The target is a protein containing an AraC/XylS-type helix-turn-helix domain, a fold typical of bacterial transcription regulators.

Target sequence: MTQAPPAQVVHGDFPAGGPIDFCPDRHYLLYARDGVLRLDDGGRVWSLPPARAALIAATRPITFWLPRPVTALSVLFDATHGPAPAADLSVFDMSPLARALLEELRHCTDGPTDAHEQALFDTLRKVVWRLAETPSPAQRPAGRSDLVRRALDRTEAQLDSQPSFAALAEDLAVTQRTLARHILAETGMTWRANLRRMRVIRAIEWLADPDRSITDIALGTGYASLSAFNAAFREITGQTPSDYRDSFRT

The site is made of several β-strands and nearby loops, with a small helical contribution. The binder is a 63-residue miniprotein that meets it mainly through its first strand, its second helix and the adjoining loops.

Starting binder: MRIVDVSAEPIEEGDRTYWRFTITYSDGSKEIVDIEPGDPESREKLAELKERLPAPYFLHVPD

Predicted starting complex, target first:
């Protein structure tokens, strides 16, 4: 008699906070209409700026951070029928079609009430499963061990300055050689490369604020020049900062 | 009547901190439920809300 609906919208405002652990019982499409989220799936950390969505497979644990309040519009999709997402967590650009479908369905908190709404949910599911095959560049390795996770967290906390690897190793009570070996083994890249990626991800998050100039973002994320910032940003995202910012609109 | 929006905000009044749920319905009416951690009455209110609303609405709220 009482059954979970085939799809269900969650639409609301959520305060800043974290870490928040969640293990959804259904496939979870998370879209932030305003604000930025950070997501950790145990292996990678993802930034979720506006006009992007996360697709989280049912039963897969995820950790969220909300640096500031978020207006979310998300969907819980039935996990007992149809294909599962290909990955445990995917972050991807929401196409104009996907965004329009989601906005049309925004009030379907109890699920579809007729065949028309059901068809829109079915189409949204197919569209976002396909979009999820092209993951966002706004991601980095999380590290597996406590040592590497702490190293990366401390590096990220200091990305706007000139952090010292020697000081980091000293603070963690390990040699530089040991720390470098673990970081490379667990993340696949050097500490310096991780720092460069962290700076670009922070820049992506700050681009969501239309009042922050690109020059201020470059300086605030630790780059000495706009030219160096633009080069790093394009290398990691494939786009200019200005074009990336423009992609947040509708 | 459909639920069209839910917010959960921390409210500080003096030394108290509690969570205010505001549930907006399709006719524009609102329902407000205040949840204070550690309060037995709030525990019952929160359990009742969890029967009505999907899990993502409660991720920020302490038990």
């Amino acid at each position: 008699m009482t059954q979970a609906p085939p799809a269900q919208v969650v639409h609301g405002d959520f305060p800043a906070g974290g870490p928040i652990d969640f293990c959804p019982d259904r496939h979870y499409l998370l879209y932030a209409r305003d604000g930025v989220l950070r997501l950790d799936d145990g292996g990678r950390v993802w930034s979720l700026p506006p006009a992007r969505a996360a697709l989280i497979a049912a039963t897969r644990p995820i950790t969220f951070w909300l640096p500031r309040p978020v207006t979310a519009l998300s969907v819980l999709f039935d996990a007992t029928h149809g294909p599962a997402p290909a990955a445990d967590l995917s972050v991807f650009d929401m196409s104009p079609l996907a965004r329009a479908l989601l906005e049309e369905l925004r009030h379907c908190t109890d699920g579809p009430t007729d065949a028309h709404e059901q068809a829109l949910f079915d189409t949204l599911r197919k569209v976002v499963w396909r979009l999820a095959e092209t993951p966002s560049p706004a991601q980095r390795p999380a590290g597996r061990s406590d040592l590497v996770r702490r190293a990366l967290d401390r590096t990220e906390a200091q990305l706007d300055s000139q952090p010292s690897f020697a000081a980091l190793a000293e603070d963690l009570a390990v040699t530089q050689r040991t720390l470098a070996r673990h970081i490379l083994a667990e993340t696949g890249m050097t500490w310096r490369a991780n720092l460069r990626r962290m700076r670009v991800i922070r820049a992506i998050e700050w681009l969501a604020d239309p009042d922050r100039s690109i020059t201020d973002i470059a300086l605030g994320t630790g780059y000495a020049s706009l030219s160096a910032f633009n080069a790093a940003f394009r290398e990691i995202t494939g786009q200019t900062p200005s074009d990336y910012r423009d992609s947040f609109r509708t | 009547m459909r639920i069209v929006d839910v917010s959960a905000e921390p409210i500080e009044e003096g030394d108290r901190t509690y969570w205010r749920f505001t549930i907006t319905y399709s006719d524009g009416s609102k329902e407000i439920v205040d949840i204070e951690p550690g309060d037995p009455e709030s525990r019952e209110k929160l359990a009742e809300l969890k029967e009505r609303l999907p899990a993502p609405y409660f991720l920020h709220v302490p038990d």

Every structure and binding outcome here comes from computational prediction, and none has been measured. Each design makes one replacement in the best binder so far, called the incumbent.

The first design, L59->V, shortens a leucine in the binder's second helix that rests against target I20 and F22. Next to the incumbent, this variant is predicted to bind far worse, and leucine stays. No reliable pose emerges, so there are no new contacts to read. Valine may be too short to reach those hydrophobic partners, and its β-branched side chain is less comfortable in a helix.

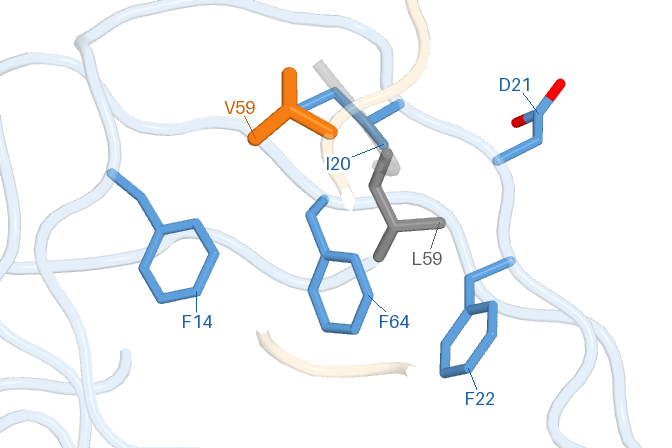
L59->V laid onto the earlier design's pose, with the old side chain gray, the new one orange and target residues, including I20, F22 and F64, blue. Only one of the repeated predictions is pictured each time, with dashes for its possible hydrogen bonds; the text counts only contacts that most of the models share.

P56->E changes a proline in the same helix, nestled among target V10, F22, Y28 and L76. Binding is expected to fall sharply relative to the incumbent, which keeps its proline. The variant cannot be placed on the target with confidence. A likely reason is the cost of burying a charged carboxylate among largely nonpolar side chains.

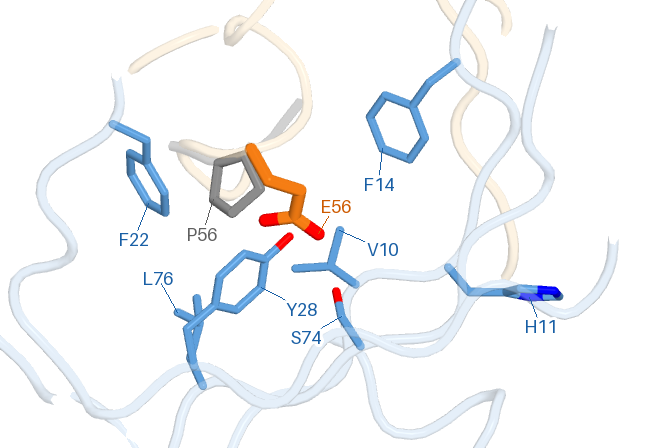
P56->E laid onto the earlier design's pose, with target V10, F22, Y28 and L76.

I3->V trims a residue in the binder's opening loop whose backbone hydrogen-bonds to target T109. Should it be adopted, the target is predicted to be held about as tightly, so the incumbent stands. The hydrogen bond persists, and binder W19 picks up a contact with target P15. A main-chain interaction probably has little use for the extra carbon.

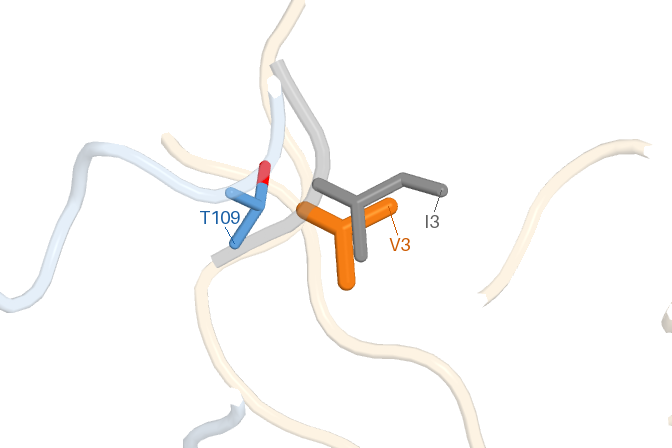
I3->V beside target T109.

V4->A shrinks a first-strand valine that touches target H107 and makes a backbone hydrogen bond to target H11. The variant is modelled as roughly equivalent to the incumbent and is not carried forward. Alanine keeps the hydrogen bond but no longer reaches H107, suggesting that this side-chain contact contributes little.

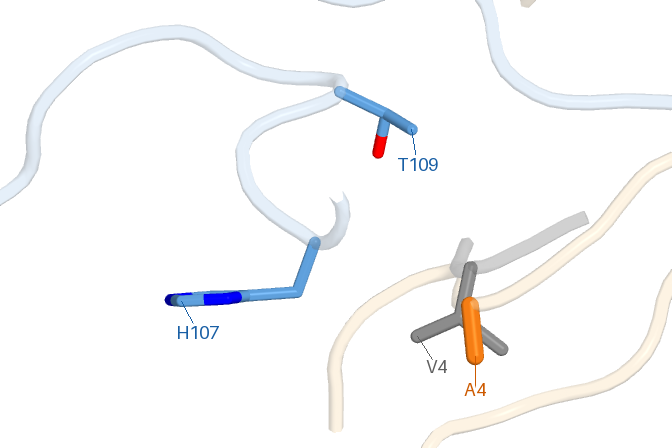
V4->A with target H107 and T109.

A8->I enlarges a residue farther along that strand, where alanine only grazes target D13 and P15. The replacement is predicted to favor binding strongly, and this design becomes the incumbent. Isoleucine lies against target F14 and P15, and its backbone pairs with that of D13. Elsewhere, binder S7 gains a hydrogen bond to D13, while binder P54 trades target V10 for L76. A larger hydrophobic side chain that suits a strand plausibly both covers the surface and steadies the pairing.

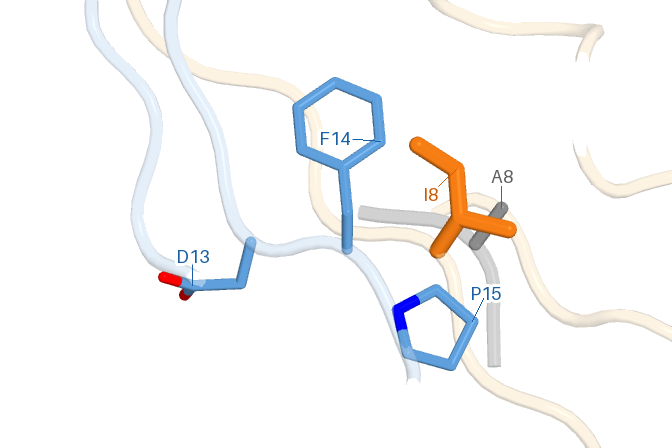
A8->I with target D13, F14 and P15.

H60->L replaces a loop histidine that contacts target F14, P15, I20 and L66 and hydrogen-bonds to the P15 backbone. The computed binder is neither appreciably tighter nor looser, so histidine remains. Leucine gives up the hydrogen bond and sits against target P15, G17 and I20, while binder W19 also reaches P15. Nonpolar contact may make up for the lost polar one.

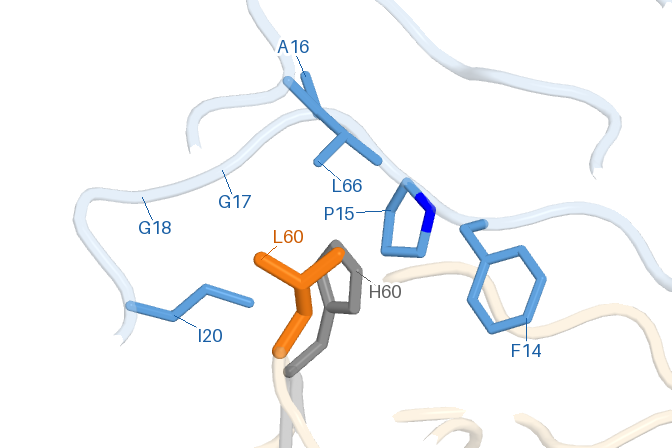
H60->L with target F14, P15, G17, I20 and L66.

P56->Y puts an aromatic ring where proline meets target V10, F22, Y28 and L76. Next to the incumbent, this variant is predicted to bind much more weakly and is set aside. Its pose is too uncertain to interpret. Taken with the glutamate result, this suggests that the pocket needs something compact as well as nonpolar, or that proline's rigid backbone helps position the helix.

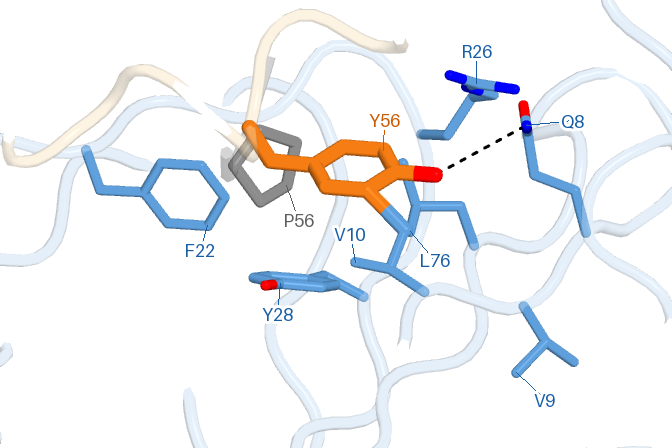
P56->Y with target V10, F22, Y28 and L76.

V4->S puts a small polar residue in place of the valine that touches target H107 and bonds through its backbone to target H11. Binding is expected to stay about level, and the incumbent is unchanged. Like alanine, serine retains the backbone bond and loses the H107 contact. Neighboring binder D5 now touches H11 and is no longer close to the charge of target D13. Again, the side chain at position 4 seems to matter little.

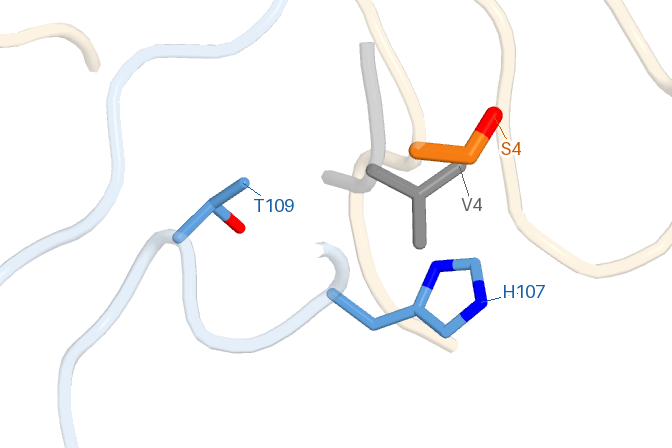
V4->S with target H107 and T109.

V6->N alters a strand residue whose backbone pairs with target H11 and D13. Should it be adopted, the predicted hold on the target would be far weaker, so valine stays. Asparagine preserves both pairings, although binder S7 loses its hydrogen bond to D13. These contacts hardly explain so large a drop. Asparagine favors strands much less than valine does and may destabilize this segment.

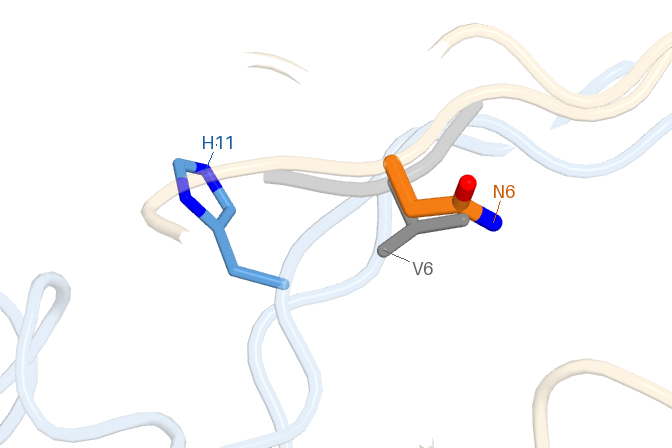
V6->N beside target H11.

S7->E replaces the serine that hydrogen-bonds to target D13. In the prediction, the variant behaves as a weaker binder and is dropped. Glutamate still touches D13, but the hydrogen bond is gone and two negative charges now lie close together. Repulsion in place of a favorable polar contact is the probable cause.

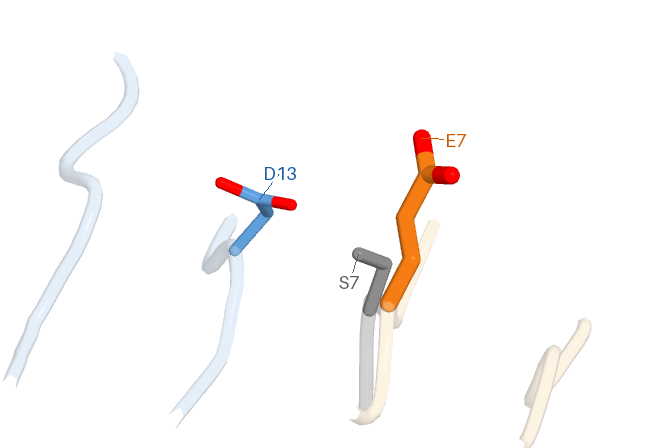
S7->E beside target D13.

Y57->L removes a ring from the second helix, where tyrosine presses against target V10, H11 and F14 and hydrogen-bonds to the H11 backbone. Applied to the incumbent, it is computed to disfavor binding heavily, and tyrosine is retained. No dependable pose is found. Leucine is hydrophobic too, so the loss may reflect the missing flat ring, the missing hydroxyl or both.

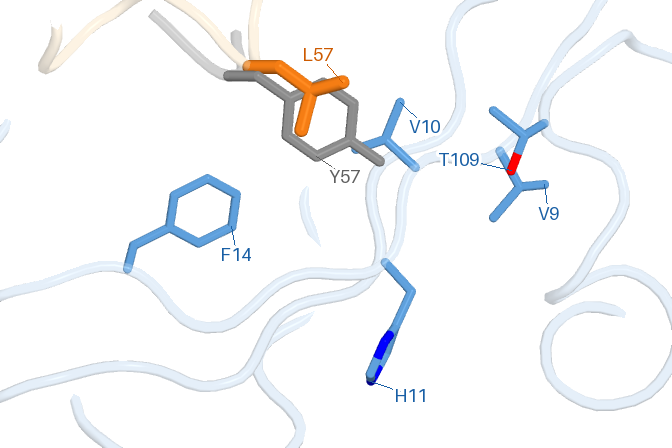
Y57->L with target V10, H11 and F14.

I8->V takes one carbon from the isoleucine that covers target F14 and P15 and pairs with the backbone of target D13. This is predicted to make a looser binder, so isoleucine stays. Valine keeps the backbone bond but loses both side-chain contacts. Since both residues suit a strand, isoleucine's advantage probably lies in its reach.

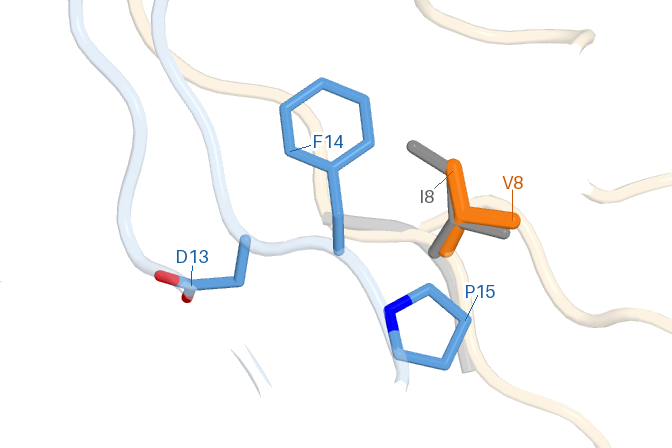
I8->V with target D13, F14 and P15.

L59->F enlarges the helix leucine, which in the incumbent touches target I20, F22 and F64. The variant binds worse in the prediction and is not kept. Phenylalanine meets the same partners, so the contacts alone do not explain the decline. Given the valine result, this spot seems to select for leucine's size and shape beyond simple hydrophobicity.

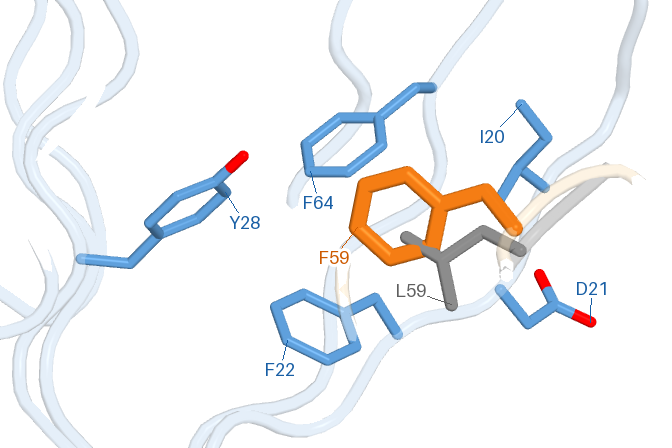
L59->F with target I20, F22 and F64.

D5->Y replaces a strand aspartate that hydrogen-bonds to the backbone of target G12 and sits near the like charge of target D13. Binding is expected to increase, and this design becomes the incumbent. Tyrosine lies along target H11, G12 and D13 and hydrogen-bonds to D13. Binder S7 and P54 add contacts with target D13 and V10, respectively, while binder V4 loses its backbone bond to H11. The gain could come from relieved repulsion, the ring's new contacts or both.

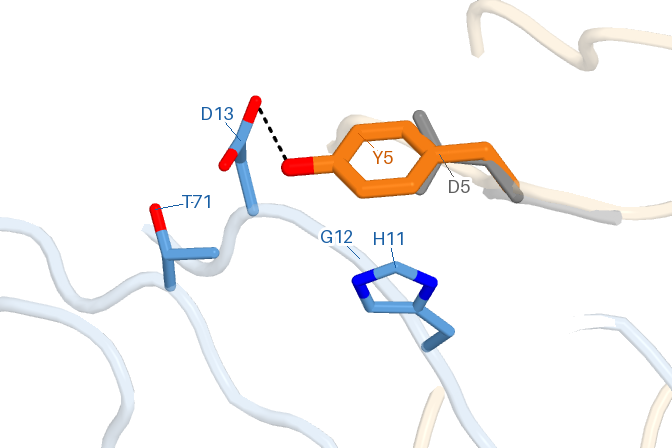
D5->Y with target H11, G12 and D13.

Y5->S exchanges that tyrosine, with its contacts to target H11, G12 and D13, for a much smaller neutral residue. With serine, the target is predicted to be held about equally tightly, so the incumbent keeps tyrosine. Serine touches only H11, and binder V4 recovers its backbone bond there. The ring thus appears dispensable, which points to removal of the negative charge as the main benefit of replacing aspartate.

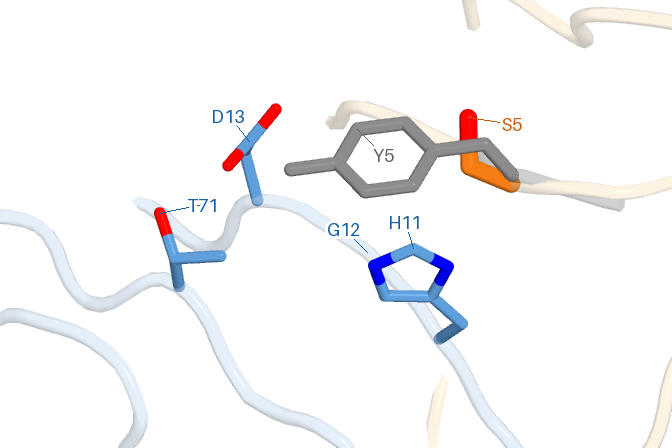
Y5->S with target H11, G12 and D13.

Y57->F removes just the hydroxyl from the tyrosine that contacts target V10, H11 and F14 and bonds to the H11 backbone. The modelled variant is about equivalent to the incumbent, which stays in place. Phenylalanine keeps the packing without the hydrogen bond. Read alongside the leucine result, this suggests that the aromatic ring does most of the work.

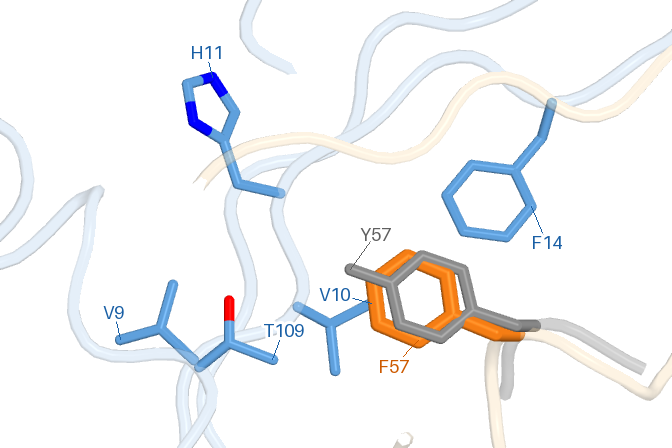
Y57->F with target V10, H11 and F14.

The best design overall carries A8->I + D5->Y. It is predicted to bind far better than the starting binder, and its interface is modelled with confidence.

Final binder: MRIVYVSIEPIEEGDRTYWRFTITYSDGSKEIVDIEPGDPESREKLAELKERLPAPYFLHVPD

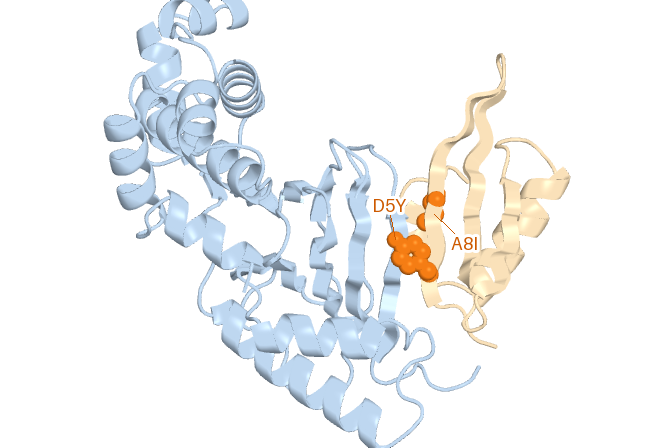
The whole final complex, with the target pale blue, the binder pale orange and the side chains that differ from the start as orange spheres.

The predictions favor a binder that pairs a strand with the target backbone at H11 and D13. Along that strand, they prefer valine to asparagine at binder position 6, and at position 8 a hydrophobic side chain long enough to reach target F14 and P15, as isoleucine does. Acidic residues near target D13 are best avoided: neutral tyrosine or serine suits binder position 5, and serine suits position 7.

They also favor a close fit between the binder's second helix and the target's hydrophobic patch. That means proline at binder position 56 rather than a charged or bulky residue, an aromatic ring at 57, and leucine at 59 rather than the smaller valine or larger phenylalanine. Binder positions 3, 4 and 60 tolerate the replacements tried and appear to leave more room for variation.